Mutating a minibinder against a Methanobrevibacter SseB-domain protein

The target is an SseB protein N-terminal domain-containing protein from Methanobrevibacter, or possibly one domain of it: MEINIEELKKVTLYCPTYKVDDDMNFIAFGDENNFKIAVFTTEEKYEAGYEYLKLDQQEQEYSLYTTDMELFIELAVNDDGFSGLIVNLPEDNMIVDSEKLASLK

The starting design is a 74-residue minibinder: GIEISRNKDGRRLIVSATLDDGAEFEPSKPLANPERYAGLSDAEFAEALRPEAERVWADELAALERMRERLRRQ

A model of the two together, with the target as the first chain:
């Protein structure tokens, strides 16, 4: 099996977002100096995570943003506080660290 | 263009479009009076809600674009 780096950059990610005072954010765990962002690789995984994180019970309204890996590759290069992605909570709970993401640049 | 719909229980407005870079964004907002629209077909709903959906899209897209720019400027 051959893995094409350009194909890895195009992997579809389902990303919940919300707004605080008109500023949109991803769901993140940690703090400004060491945070990971929650993303999902399929709609079914997103729906399971939505239920697990109880997003329908939060004060914030959540919107789905579906994009590719390149946004997070750029973030890994540009923000020392970003430490990686948490993929497919709760079922897979897989970490893709920011060093790995930056290496795909 | 934007696609305008409602969720399965009819209580949320859903607005969706594919962006220039291929990303997809689907903001969702609660409807104030969902029963007002209960008798409408999906097409009638989309027409009735188009002005509101366009305002929601404009506001939500602007916020998304500010977030994307902020992430790139780090």
């Amino acid at each position: 099996m051959e893995i094409n780096i350009e194909e890895l950059k195009k992997v579809t990610l389902y990303c919940p977002t919300y707004k605080v005072d008109d500023d949109m954010n991803f769901i993140a765990f940690g703090d400004e100096n060491n945070f990971k962002i929650a993303v999902f690789t399929t709609e079914e995984k997103y729906e399971a995570g939505y239920e697990y994180l109880k997003l329908d019970q939060q004060e914030q309204e959540y919107s789905l943003y579906t994009t590719d890996m390149e946004l997070f590759i750029e973030l890994a290069v540009n923000d020392d506080g970003f430490s990686g992605l948490i993929v497919n909570l709760p079922e897979d709970n897989m970490i893709v660290d920011s060093e790995k993401l930056a290496s795909l640049k | 263009g934007i696609e305008i719909s409602r969720n399965k229980d009819g209580r949320r407005l859903i607005v969706s479009a594919t962006l220039d870079d291929g990303a997809e964004f689907e903001p969702s907002k609660p409807l104030a009076n969902p029963e007002r629209y209960a008798g409408l077909s999906d097409a009638e709903f989309a027409e009735a809600l188009r002005p509101e959906a366009e305002r929601v899209w404009a506001d939500e897209l602007a916020a998304l674009e500010r977030m994307r720019e902020r992430l790139r400027r780090q």

The site centers on a target strand, Ser63 to Thr66, with Met24 and Phe26 nearby and charged residues around it. The binder's third strand pairs with that strand through backbone hydrogen bonds, while its second helix lies across the target's Met24 and Tyr65. All structures and outcomes here are computed predictions, with no experimental test behind them.

1. What does A43E do in the binder's second helix? Result: predicted binding is reduced relative to the starting design. Neither alanine nor glutamate makes lasting contact with the target, so the contacts do not explain the loss.

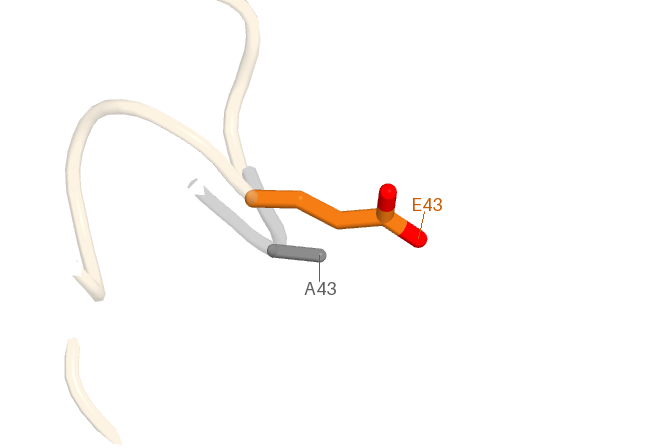
Close-up of A43E, with the old side chain gray and the new one orange; target residues, blue in close-ups, are too distant to appear. These views use one predicted model apiece and draw its polar contacts as dashes; the description keeps to bonds found in a majority of the models.

2. What about A23Q, in the third strand? Result: predicted binding is reduced. Ala23 rests against the target's Tyr65 and Thr67, and glutamine adds hydrogen bonds to both. Elsewhere, binder Lys29 replaces Arg12 in a salt bridge to target Glu61. The new hydrogen bonds may not repay the cost of stripping water from a flexible, polar side chain.

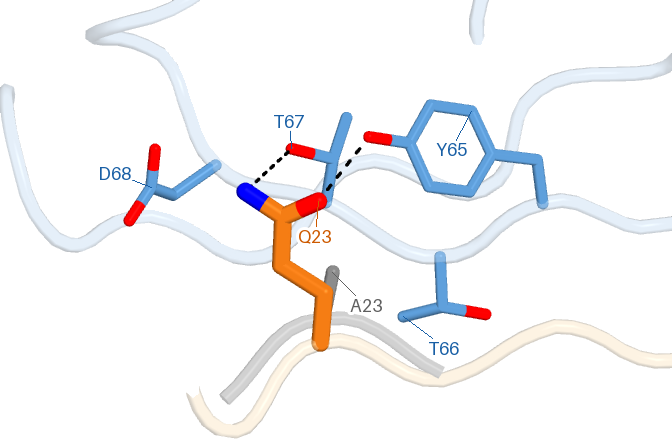
A23Q with target Tyr65, Thr66, Thr67 and Asp68.

3. How does the helix mutation M67I fare? Result: predicted binding is greatly reduced. Met67 nestles among the target's Met24, Asn25, Phe26 and Tyr65, whereas the mutant cannot be reliably placed on the target. Shorter, branched isoleucine probably cannot follow methionine's flexible path into this patch.

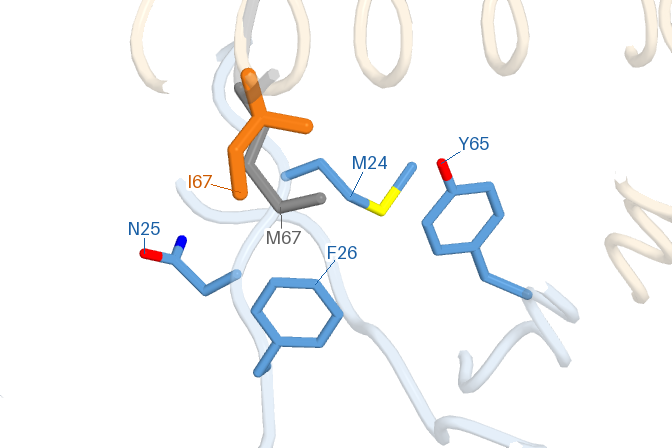
M67I with target Met24, Asn25, Phe26 and Tyr65.

4. What happens with L64A, one helical turn earlier? Result: this mutant has reduced predicted binding. The binder's Leu64 touches target Met24 and Tyr65, but alanine reaches only Met24. Binder Leu19 now meets Tyr65, apparently without making up for the lost hydrophobic contact.

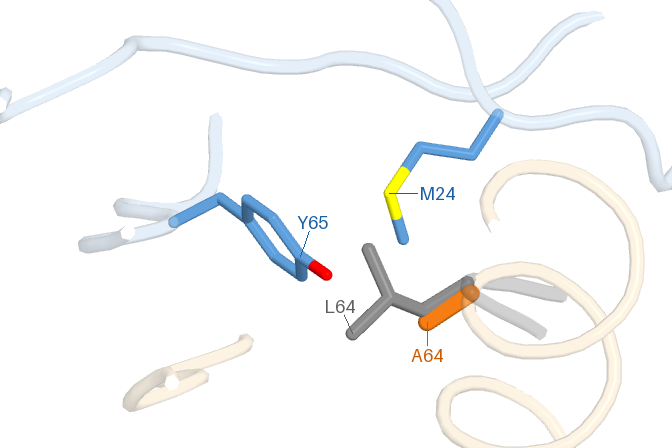
L64A with target Met24 and Tyr65.

5. What does E24F do on the pairing strand? Result: it reduces predicted binding. Phenylalanine keeps Glu24's backbone pairing with target Thr66 and adds contact with target Leu64 and Thr66, but the binder's Ala23 loses touch with target Thr67. The bulky ring may disturb how the neighboring residue sits.

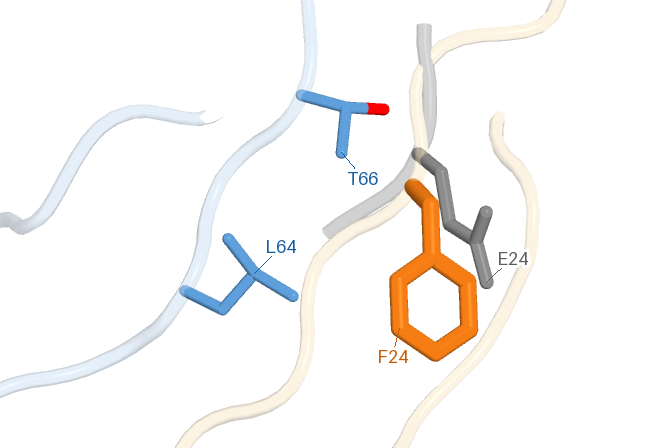
E24F with target Leu64 and Thr66.

6. How does the helix respond to L64Y? Result: predicted binding is sharply reduced. Leucine lies against target Met24 and Tyr65, but tyrosine yields no dependable bound arrangement. Together with the alanine mutant, this suggests a space suited to a medium-sized hydrophobic side chain.

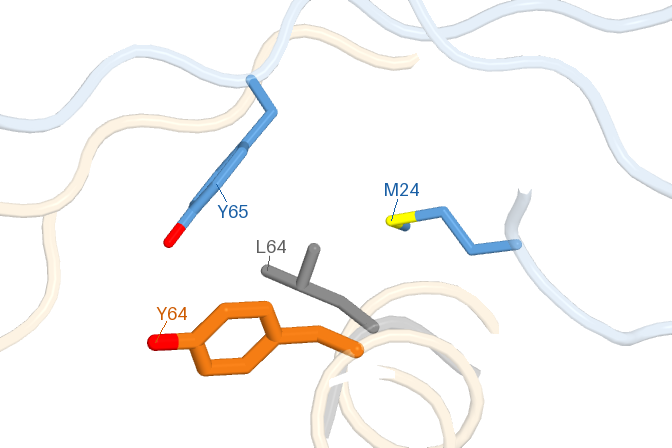
L64Y with target Met24 and Tyr65.

7. What follows from E60K, a charge reversal in the helix? Result: predicted binding is greatly improved, and this mutant becomes the best design so far. Glu60 forms a salt bridge with target Lys19, whereas lysine bridges to target Glu61 and touches Met24. The binder's Asp59 takes over Lys19, its Ser28 hydrogen-bonds to the backbone of target Tyr62, and its Ala63 meets target Asp23. Some contacts disappear, including binder Arg12's bridge to Glu61 and binder Leu71's contact with target Phe26. The gain plausibly comes from better charge pairing across the interface.

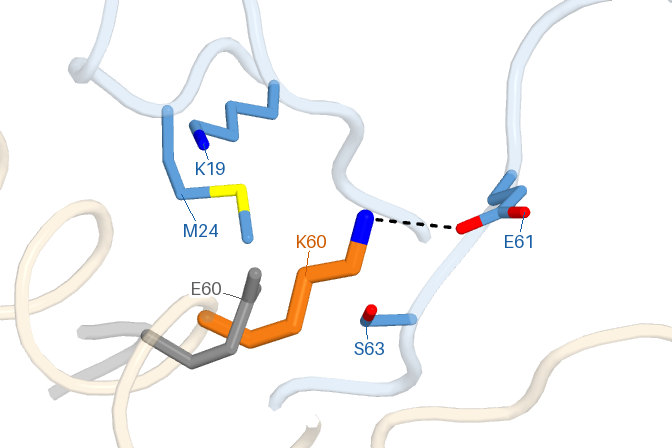
E60K with target Lys19, Met24, Glu61 and Ser63.

8. With Lys60 in place, what does E26Q do in the strand? Result: predicted binding is essentially unchanged, and Glu26 stays. Both residues pair with target Leu64 through the backbone, so simply removing the negative charge seems to matter little.

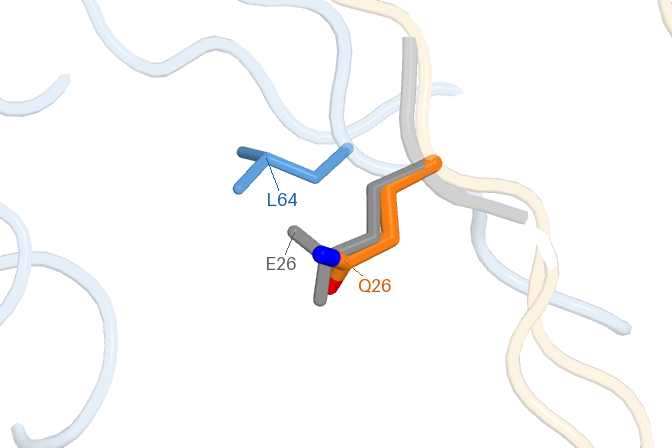
E26Q with target Leu64.

9. What comes of lengthening a helix side chain with D59E? Result: predicted binding is about the same, so Asp59 remains. Either acid forms the salt bridge with target Lys19, whose flexibility probably accommodates both lengths.

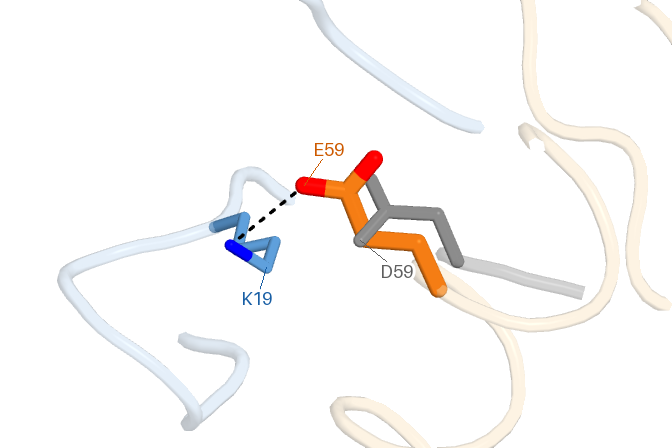
D59E with target Lys19.

10. How does the strand mutation E26R fare? Result: predicted binding is improved, and the mutation joins E60K in the best design so far. Arginine keeps the backbone pairing with target Leu64, leans against that residue, and forms salt bridges with Glu43 and Glu47 on a target helix. These gains appear to outweigh the contact lost between binder Ala23 and target Tyr65, and between binder Lys60 and target Met24.

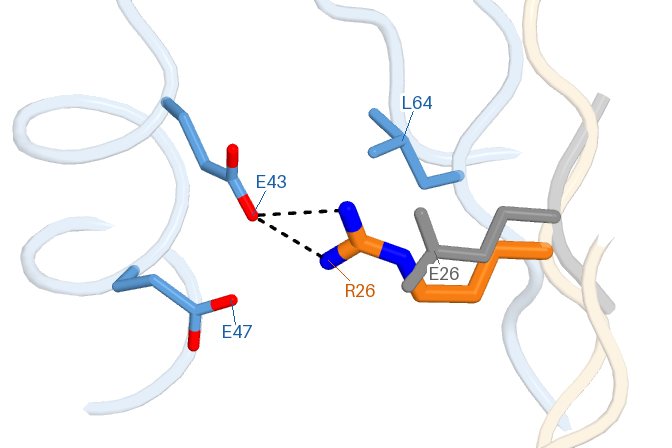
E26R with target Glu43, Glu47 and Leu64.

11. What does A23Q do in the E26R/E60K design? Result: predicted binding is again reduced. Ala23 now only grazes target Tyr65 and Thr66, while glutamine sits against both and hydrogen-bonds to Tyr65 and Thr67. The added contacts do not explain the loss, though burying a polar group may again be costly.

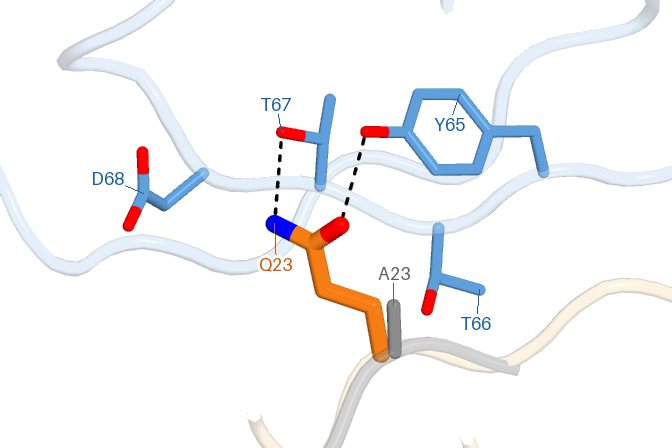
A23Q beside target Tyr65, Thr66, Thr67 and Asp68.

12. What about R26V, which brings in a residue common in strands? Result: predicted binding is reduced, so Arg26 stays. Valine preserves both the backbone pairing and the contact with target Leu64, but gives up the bridges to Glu43 and Glu47. That points to charge pairing as arginine's main contribution.

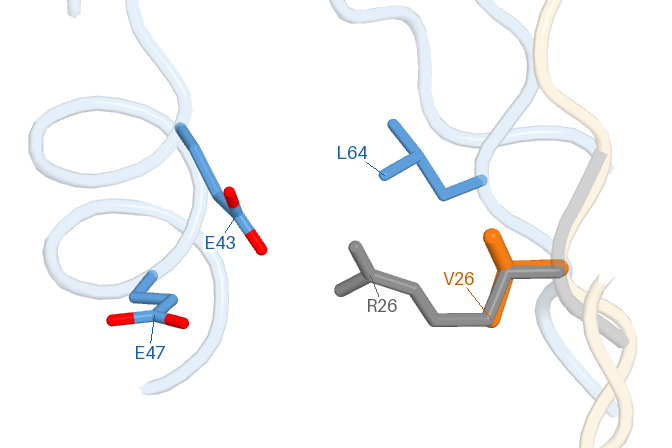
R26V with target Glu43, Glu47 and Leu64.

13. How does the strand respond to E24L? Result: the mutant shows improved predicted binding and becomes the best design so far. Leucine keeps glutamate's backbone hydrogen bonds to target Thr66 and adds side-chain contact with it. It may cover this spot without the disturbance suspected for phenylalanine, although that mutation was made in an earlier design.

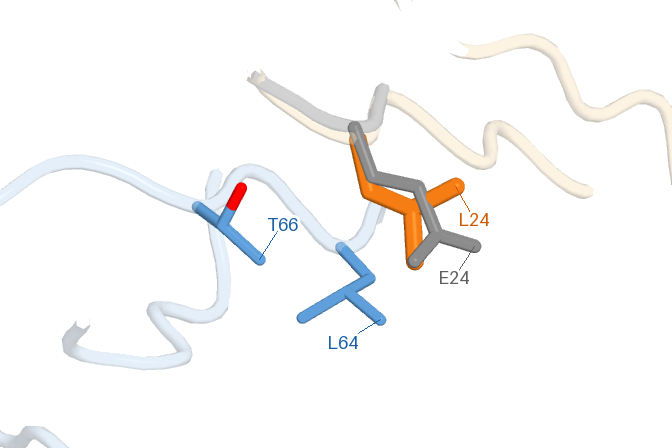
E24L with target Leu64 and Thr66.

14. What does R70A do near the end of the helix? Result: it reduces predicted binding. Arg70 forms a salt bridge with target Asp23 and a hydrogen bond to the backbone of Met24. Alanine makes no persistent contact, and the binder's Ala63 and Met67 also lose their links to Asp23, suggesting that arginine holds this stretch in place.

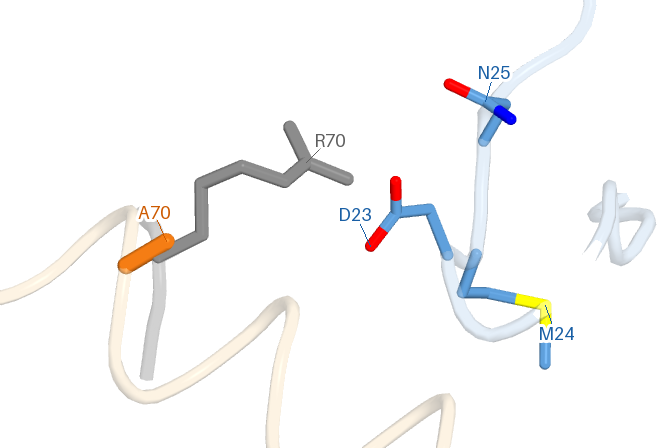
R70A with target Asp23, Met24 and Asn25.

15. What about R66N, one turn back? Result: predicted binding is effectively unchanged, and Arg66 is kept. Arginine rests against target Asp22, while asparagine hydrogen-bonds to that residue's backbone, apparently an even trade.

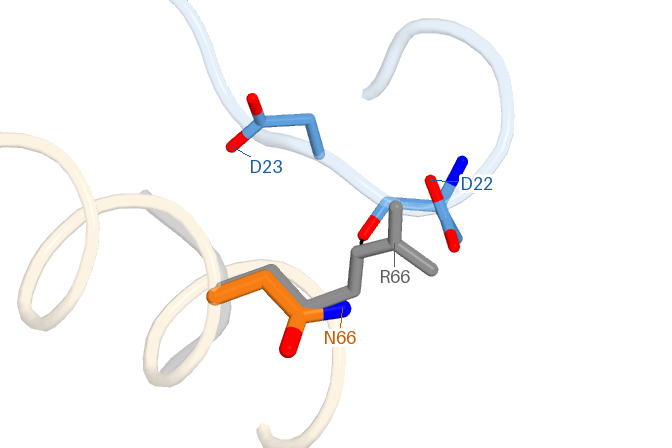
R66N with target Asp22 and Asp23.

16. What happens with A63Y, on the same helix face? Result: predicted binding is reduced. Ala63 fits against target Lys19, Asp23 and Met24. Tyrosine adds contact with Asp22 and a hydrogen bond to Lys19, but binder Asp59 loses its salt bridge to that lysine, which may be the more valuable interaction.

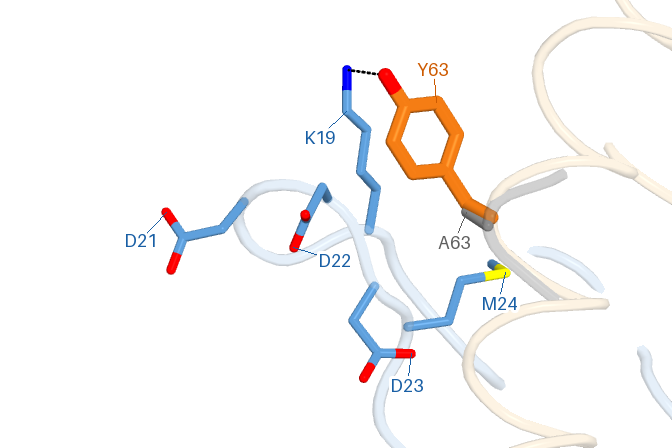
A63Y with target Lys19, Asp21, Asp22, Asp23 and Met24.

17. How does F25L fare in the pairing strand? Result: the mutant has reduced predicted binding. Phe25 presses against target Met24, Ser63 and Tyr65, which leucine only brushes. Binder Pro30 shifts from target Glu61 to Glu59, and binder Arg12 gains hydrogen bonds to the backbone of target Gln58 and Gln60. These seem not to make up for the missing ring.

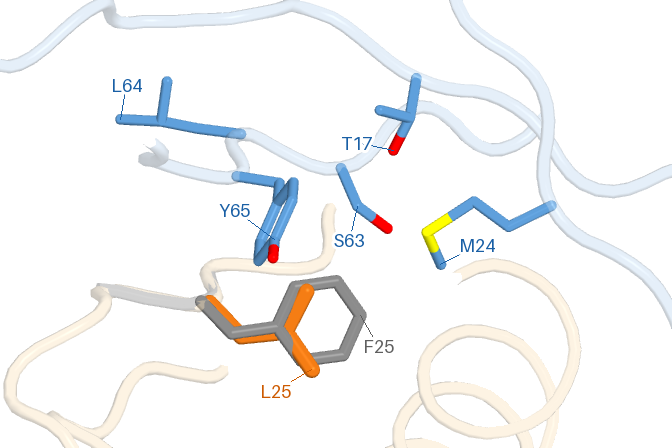
F25L with target Thr17, Met24, Ser63, Leu64 and Tyr65.

The best design overall is E24L/E26R/E60K, with predicted binding greatly improved over the start: GIEISRNKDGRRLIVSATLDDGALFRPSKPLANPERYAGLSDAEFAEALRPEAERVWADKLAALERMRERLRRQ

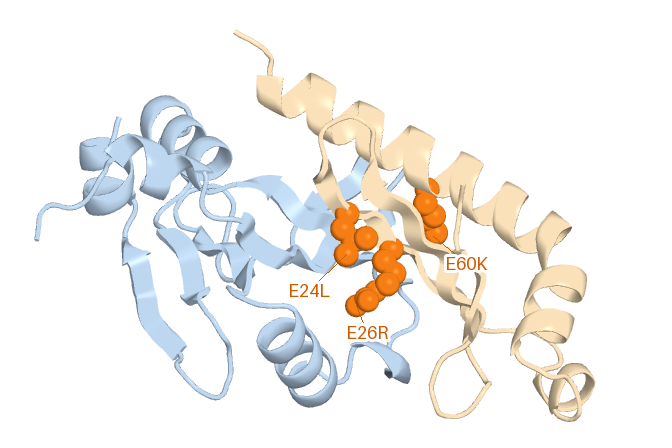
The final complex, with the target pale blue, the binder pale orange and the side chains of E24L/E26R/E60K as orange spheres.

What does this target want from a binder? The predictions favor a strand paired with the backbone of target Leu64 and Thr66, and closely fitted hydrophobic side chains over target Met24 and Tyr65. On the binder, that means an aromatic ring at 25, leucine at 64 and flexible methionine at 67, with leucine at 24 covering target Thr66.

Around this core, they favor matched charges: binder Arg26 with target Glu43 and Glu47, binder Lys60 with target Glu61, either acid at binder position 59 with target Lys19, and binder Arg70 with target Asp23. Binder position 66 accepts arginine or asparagine.

The predictions argue against replacing the binder's small alanines with glutamine at 23, glutamate at 43 or tyrosine at 63. They also disfavor phenylalanine at 24, isoleucine at 67, shrinking 25 or 70, and a much smaller or larger residue at 64. Extra contacts alone are a poor guide, since several mutants gain hydrogen bonds while their predicted binding falls.